Fitting a nanobody to a bacterial nucleotidyl transferase domain

A tyrosine sits on a helix of a bacterial polymerase nucleotidyl transferase domain-containing protein, offering a binder both an aromatic ring to lean on and a hydroxyl for hydrogen bonds. Here we compare variants of a nanobody that covers it. All structures and binding effects are computed rather than measured, so they may be mistaken.

Target sequence: MAAKDPEDPVLERFRGAARKLYGERVARLVLFGSRARGDARPDSDYDIAVFLHGDIPDRIEEIYRLADISSAILEETGEFVHAMPYRAEAYDERTPLMHEIRREGLTL

Starting nanobody: QLQLVESGGGLVQAGGSLRLSCTASGSPNIMGWFRQGPGKEREFVAYIIVAVGIPYYADSVKGRFTISRDNAKNTLYLQMNSLKSEDTAVYYCAAYVRTEPTRTVWGKGTRVTVSS

The predicted pose of the binder on its target:
Amino acid sequence: MAAKDPEDPVLERFRGAARKLYGERVARLVLFGSRARGDARPDSDYDIAVFLHGDIPDRIEEIYRLADISSAILEETGEFVHAMPYRAEAYDERTPLMHEIRREGLTL
Amino acid sequence: QLQLVESGGGLVQAGGSLRLSCTASGSPNIMGWFRQGPGKEREFVAYIIVAVGIPYYADSVKGRFTISRDNAKNTLYLQMNSLKSEDTAVYYCAAYVRTEPTRTVWGKGTRVTVSS
Repeated sequence: MAAKDPEDPVLERFRGAARKLYGERVARLVLFGSRARGDARPDSDYDIAVFLHGDIPDRIEEIYRLADISSAILEETGEFVHAMPYRAEAYDERTPLMHEIRREGLTL
Repeated sequence: QLQLVESGGGLVQAGGSLRLSCTASGSPNIMGWFRQGPGKEREFVAYIIVAVGIPYYADSVKGRFTISRDNAKNTLYLQMNSLKSEDTAVYYCAAYVRTEPTRTVWGKGTRVTVSS
């Protein structure tokens, strides 16, 4: 019954690329920050947390793989996505960042 | 064939500044800085997307560190201001090359020590 958020081509592109890269490892994709709160300026970037099932033995490689997706989206849309990978279990950690994500984040 | 050479590490007083350099022998898609402190895992500091110059920073360094690149010199910089003892680490330059079988290439590291 509930409708999804209005289609944002940046978010749709990121969700598609992240799902293509990680498949069923994707536990959550969460938009947070000003775009999630609804107080973004037109030049605001997108902040997305990528939660992955299983171990991330080389988090640095995953940071770079996500940055490569962001580069492609920038070329196509002119918008930049700041994306960071986390283990799925991190979503429930008691950190200021995860508190913000749980309170204000929008699941994609 | 991509090679990375870091420089600029050293001993610096807390509150001080230091600039690291990393010269690449090729054309990476993304370059960045990572660090490993005593008894810690290697952690992300900052990266830059080479084609467009857009940076991204770890929360722990945001506002204090600035990553930049001189395309003519094929050189990546990390300007580190307001240094704290917890910034003490070996700093590694790393590059991502989309088309290479080994996607991430590492430099040998440069040591930064922040004293009180």

Numbering runs sequentially along each chain, with no antibody scheme. The tyrosine is target Y64, surrounded at the start by binder I30, F34, Y96 and T104 and hydrogen-bonded to the backbone of binder G32 and A94. The site extends along the helix and onto a strand bearing target F80, H82 and M84. Each mutant is made from the best design so far, the incumbent, and compared with it.

M31V+R103Y is predicted to improve binding and becomes the incumbent. Binder residue 31 only grazes target Y64, whether methionine or valine, and residue 103 has no lasting target contact in either form. The contacts do not explain the gain, and neither mutation can take the credit alone.

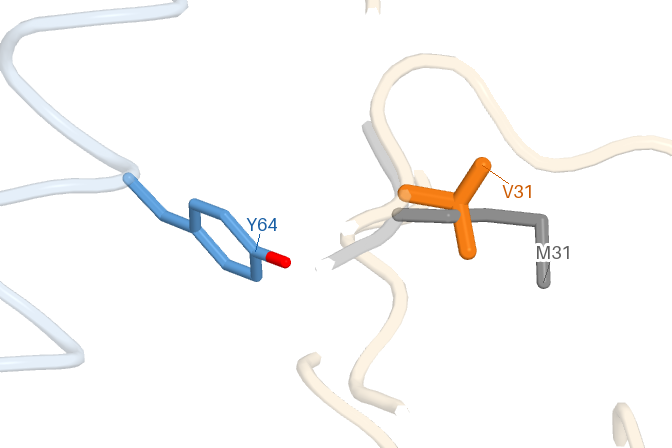
M31V beside target Y64, with the old side chain in gray, the new one in orange and the target in blue. Only one of the repeated predictions is pictured each time, with dashes for its possible hydrogen bonds; the description keeps to bonds found in a majority of the models.

R98T underperforms in silico. The binder's arginine forms a salt bridge with target D68, one helical turn from Y64. Threonine is short and neutral, so losing that bridge is a likely cause, although the mutant cannot be placed reliably on the target.

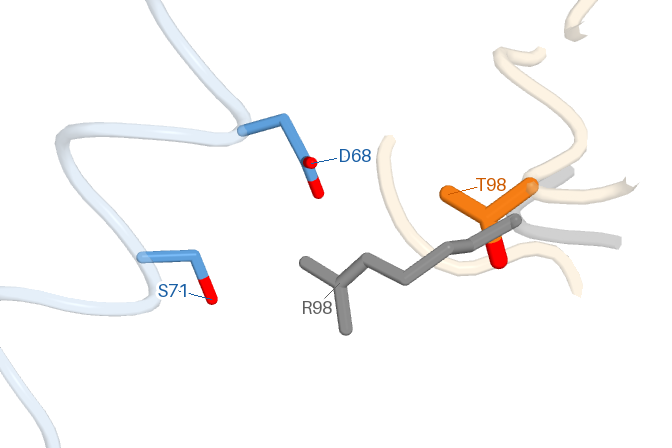
R98T with target D68 and S71.

T102P is expected to enhance affinity, and it is carried forward. Neither threonine nor proline makes steady contact with the target. Proline restricts the backbone and might steady the loop that carries binder R98 and T104, but that is conjecture.

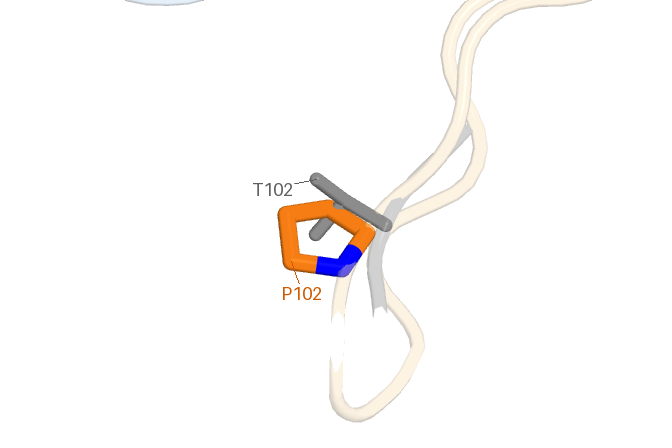
T102P, with no target residue near enough to be drawn.

With R98D, predicted affinity is sharply reduced, and no dependable pose emerges. The mutation trades the positive partner of target D68 for another negative charge. Repulsion in place of attraction could explain the size of the loss.

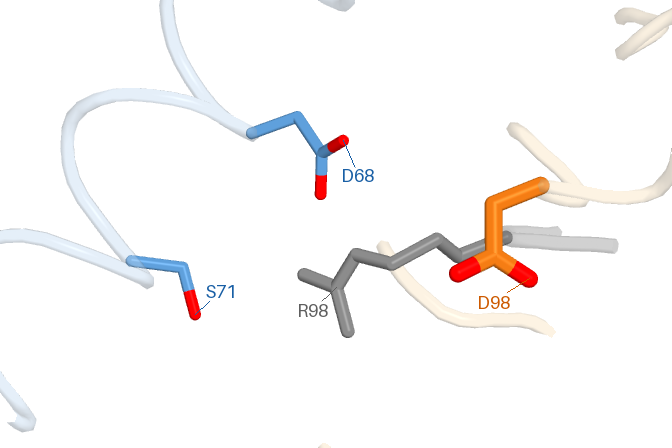
R98D with target D68 and S71.

Y56H+A95S is predicted to impair binding. Binder Y56 lies against H82 and M84 on the target's strand, while A95 only brushes target Y64. Histidine is smaller than tyrosine and may cover the strand less well. However, the mutant's placement is uncertain, and the serine could share the blame.

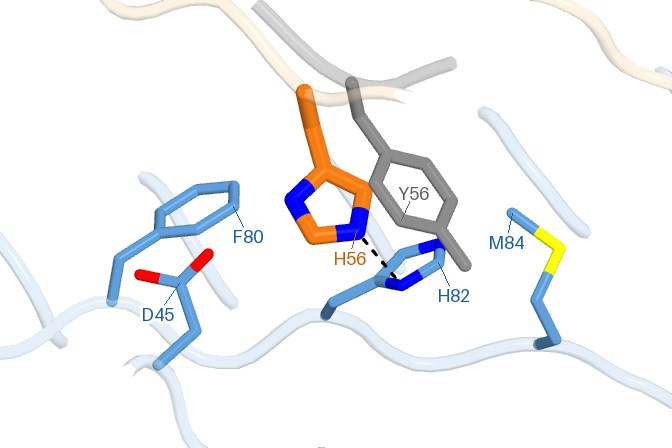
Y56H with target D45, F80, H82 and M84.

I54A outperforms the incumbent by a wide margin in silico and replaces it. The binder's isoleucine rests against target L74 and F80, whereas alanine touches only F80. Less contact can be better: the branched side chain may crowd this spot, and a lone methyl group may let its neighbors settle against the target.

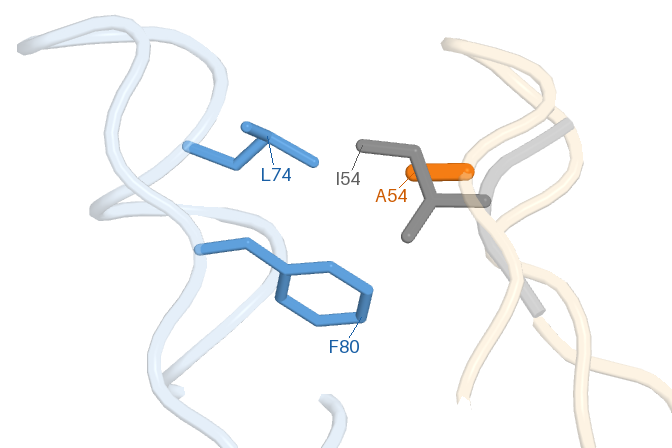
I54A with target L74 and F80.

V52L+Y56W leaves predicted binding about where it was, so the incumbent stays. Leucine keeps valine's contact with target L74 and also reaches E75. Tryptophan covers target F80, H82 and M84, as the incumbent's tyrosine does, and adds a contact with A83 and a hydrogen bond to H82. Elsewhere, binder T104 loses its hydrogen bond to target E61. There seems to be room for these larger side chains, but filling it brings no net benefit.

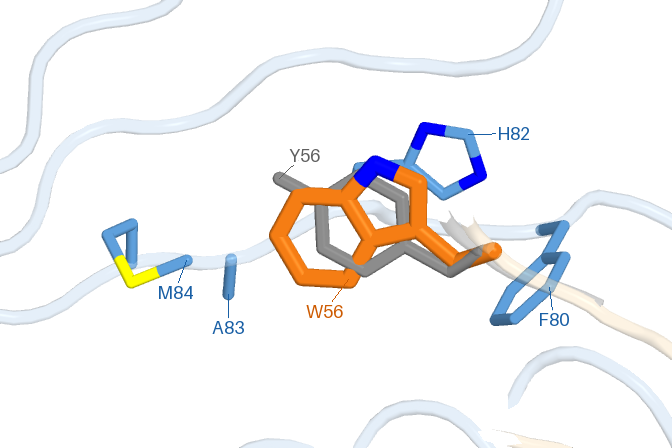
Y56W with target F80, H82, A83 and M84.

R98Y is expected to reduce affinity greatly. The salt bridge to target D68 disappears, and the tyrosine finds no stable partner. The nanobody also shifts on the target, so that D68 loses both its contact with binder I30 and its hydrogen bond to binder Y96. With a small polar, an acidic and an aromatic replacement all falling short, arginine's combination of reach and positive charge looks like what this position needs.

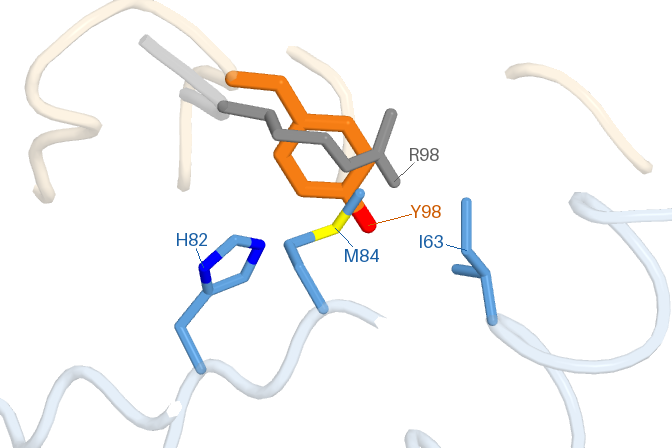
R98Y with target I63, H82 and M84, the old binder laid onto the new pose.

Y96W+T104V underperforms badly in silico. Binder Y96 rests on target Y64 and D68 and forms a hydrogen bond to the latter. Tryptophan touches both and reaches target R65, but lacks that bond. Valine at 104 stays against Y64 and has no hydroxyl to offer target E61. Meanwhile binder F44 gains a contact with target I63, and R98 no longer packs closely against D68. The missing hydrogen bonds or the bulkier ring could be responsible, and this pair alone cannot tell us which.

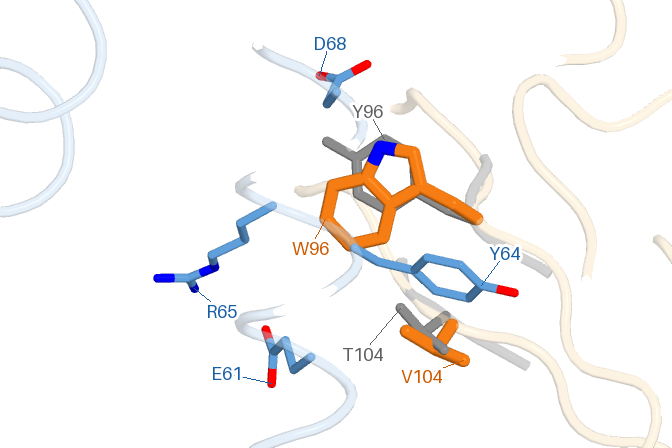
Y96W+T104V with target E61, Y64, R65 and D68.

For I49R, the prediction is severely impaired binding. The binder's isoleucine sits between S71 on the target's helix and F80 on its strand. Arginine keeps the S71 contact and forms a hydrogen bond to target S70, but it leaves F80, as does binder Y56. A new contact between binder A94 and target Y64 does not compensate. A long, charged side chain probably suits this greasy spot poorly, even when it finds a polar partner.

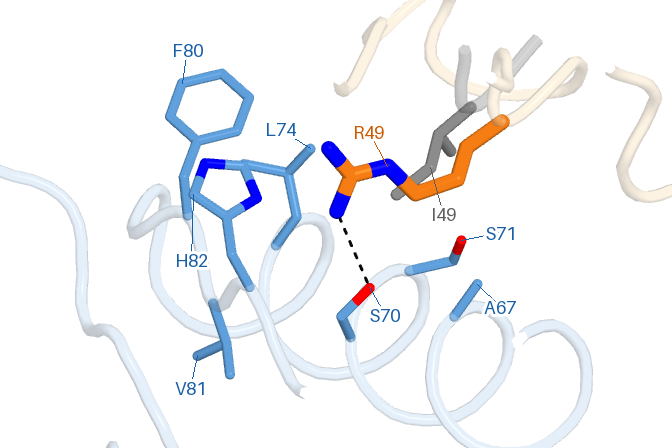
I49R with target A67, S70, S71, L74, F80 and H82.

I30M brings a large drop in expected affinity. Methionine touches the same target residues as isoleucine, namely Y64, A67 and D68, so the contacts offer no explanation. Both side chains are hydrophobic, and the difference may lie in shape: isoleucine is branched and fairly stiff, while methionine is flexible and gives up more freedom when it settles against a helix.

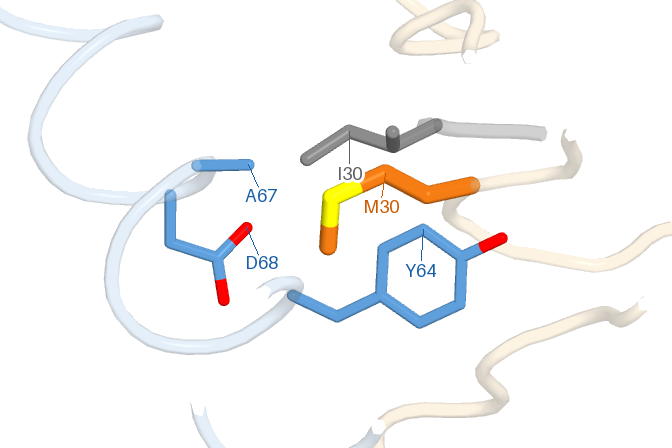
I30M with target Y64, A67 and D68.

T104V on its own roughly ties with the incumbent in silico and is not kept. Valine, close to threonine in shape, preserves the contact with target Y64 but gives up the hydrogen bond to E61. Binder N29 gains a hydrogen bond to target S71, while binder Y96 picks up a contact with target R65 and loses its bond to D68. This points to Y96W, alone or in combination, as the trouble in Y96W+T104V. Since the same hydrogen bonds vanish here at no net cost, tryptophan's bulk is the likelier cause.

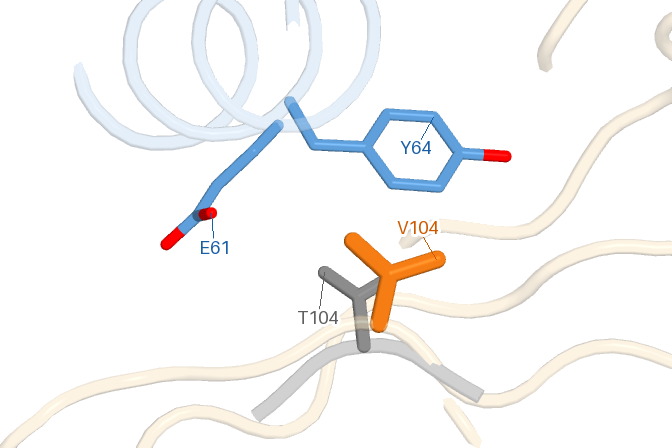
T104V with target E61 and Y64.

Y47V is predicted to impair binding heavily. The binder's tyrosine spans target I63, Y64 and A67 on the helix and F80 on the strand, and valine reaches only Y64. Binder F44 picks up I63, but Y56 loses target M84 and R98 packs less closely with D68. The large ring appears to fill the middle of the interface and support the residues on either side.

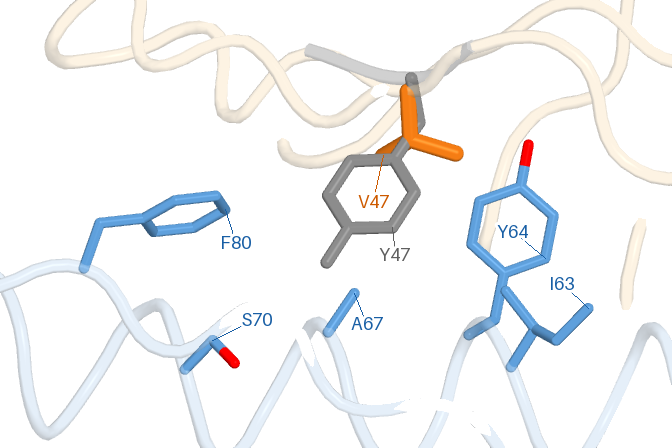
Y47V with target I63, Y64, A67, S70 and F80.

I30Y+V31M falls far behind the incumbent in silico, with no trustworthy pose to inspect. Tyrosine may be too large for the space that binder I30 fills against target Y64, A67 and D68, which would agree with the result for I30M. But V31M also undoes part of an earlier favorable pair, so the effects cannot be separated.

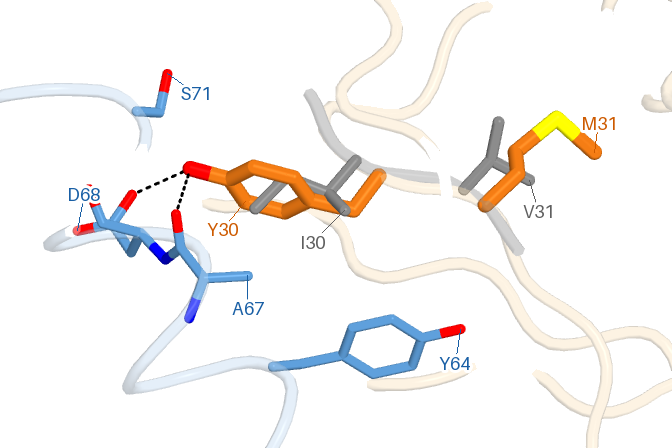
I30Y+V31M with target Y64, A67, D68 and S71.

P55Y+A95Y is expected to reduce affinity steeply. Before and after, binder residue 55 only skims target F80 and H82, and residue 95 only skims Y64. Binder R42 loses its contact with target I60, which hardly explains so large an effect. Either tyrosine might disturb the nanobody's own structure, by removing proline's rigidity or by crowding a space that held an alanine.

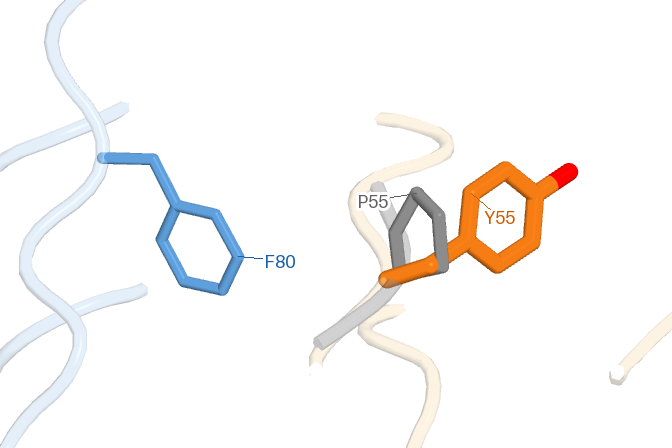
P55Y with target F80.

With G32D+A54D, predicted binding is much poorer, and the mutant has no clear position on the target. Binder G32 meets target Y64 through a backbone hydrogen bond, a close approach that a side chain could obstruct. Binder A54 lies against target F80, where a carboxylate would likely shed water without finding a partner. Either mutation could account for the loss.

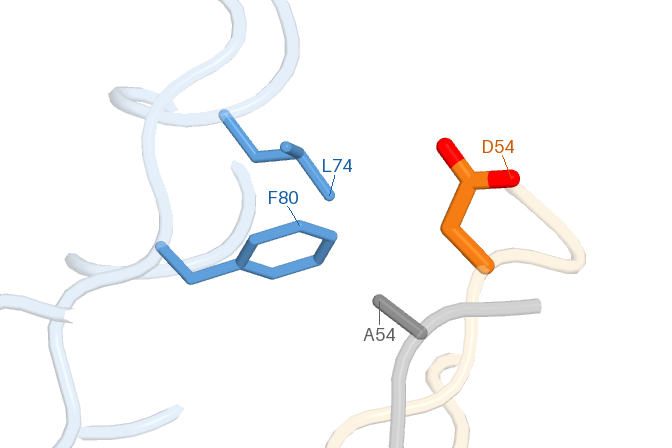
A54D with target L74 and F80.

Y56Q underperforms in silico. Glutamine keeps the binder's contacts with target F80 and H82 and adds a hydrogen bond to H82, but it no longer touches M84. A broad aromatic face seems to be worth more on this strand than an extra polar interaction.

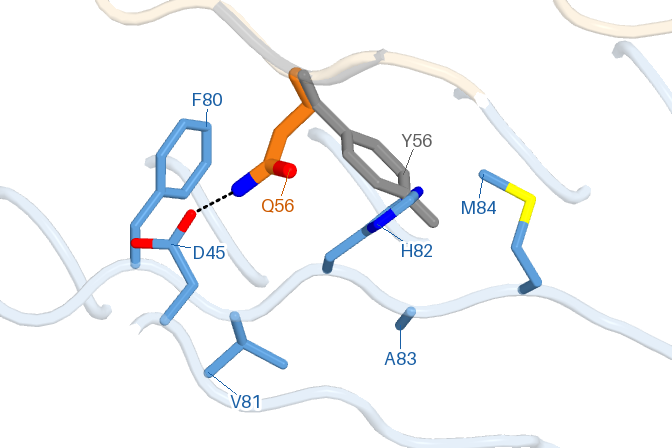
Y56Q with target F80, V81, H82, A83 and M84.

The best design overall is the starting nanobody with M31V+I54A+T102P+R103Y. It is predicted to bind far better than the start, and its interface is modeled with confidence.

Final nanobody: QLQLVESGGGLVQAGGSLRLSCTASGSPNIVGWFRQGPGKEREFVAYIIVAVGAPYYADSVKGRFTISRDNAKNTLYLQMNSLKSEDTAVYYCAAYVRTEPPYTVWGKGTRVTVSS

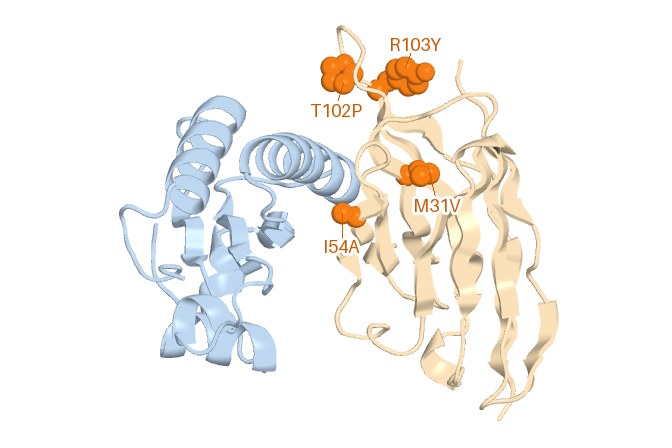
The whole final complex, with the target in pale blue, the binder in pale orange and the side chains that differ from the start as orange spheres.

The predictions favor a binder that encloses target Y64 and answers the charge of target D68. That means a branched isoleucine at binder position 30, a tyrosine at 96 and an arginine at 98, with the backbone of G32 and A94 free to form hydrogen bonds to Y64. Threonine and valine serve about equally at 104. Away from direct contact, proline is favored at 102, as is the pairing of V31 with Y103.

Toward target L74, F80 and M84, the predictions favor hydrophobic side chains matched to the available space: a large ring at binder position 47, isoleucine at 49, a small alanine at 54, and tyrosine or perhaps tryptophan at 56. They argue against placing charge beside target F80, shrinking binder Y47, replacing R98, adding bulk at 30, 54 or 96, and trading hydrophobic coverage for a new hydrogen bond.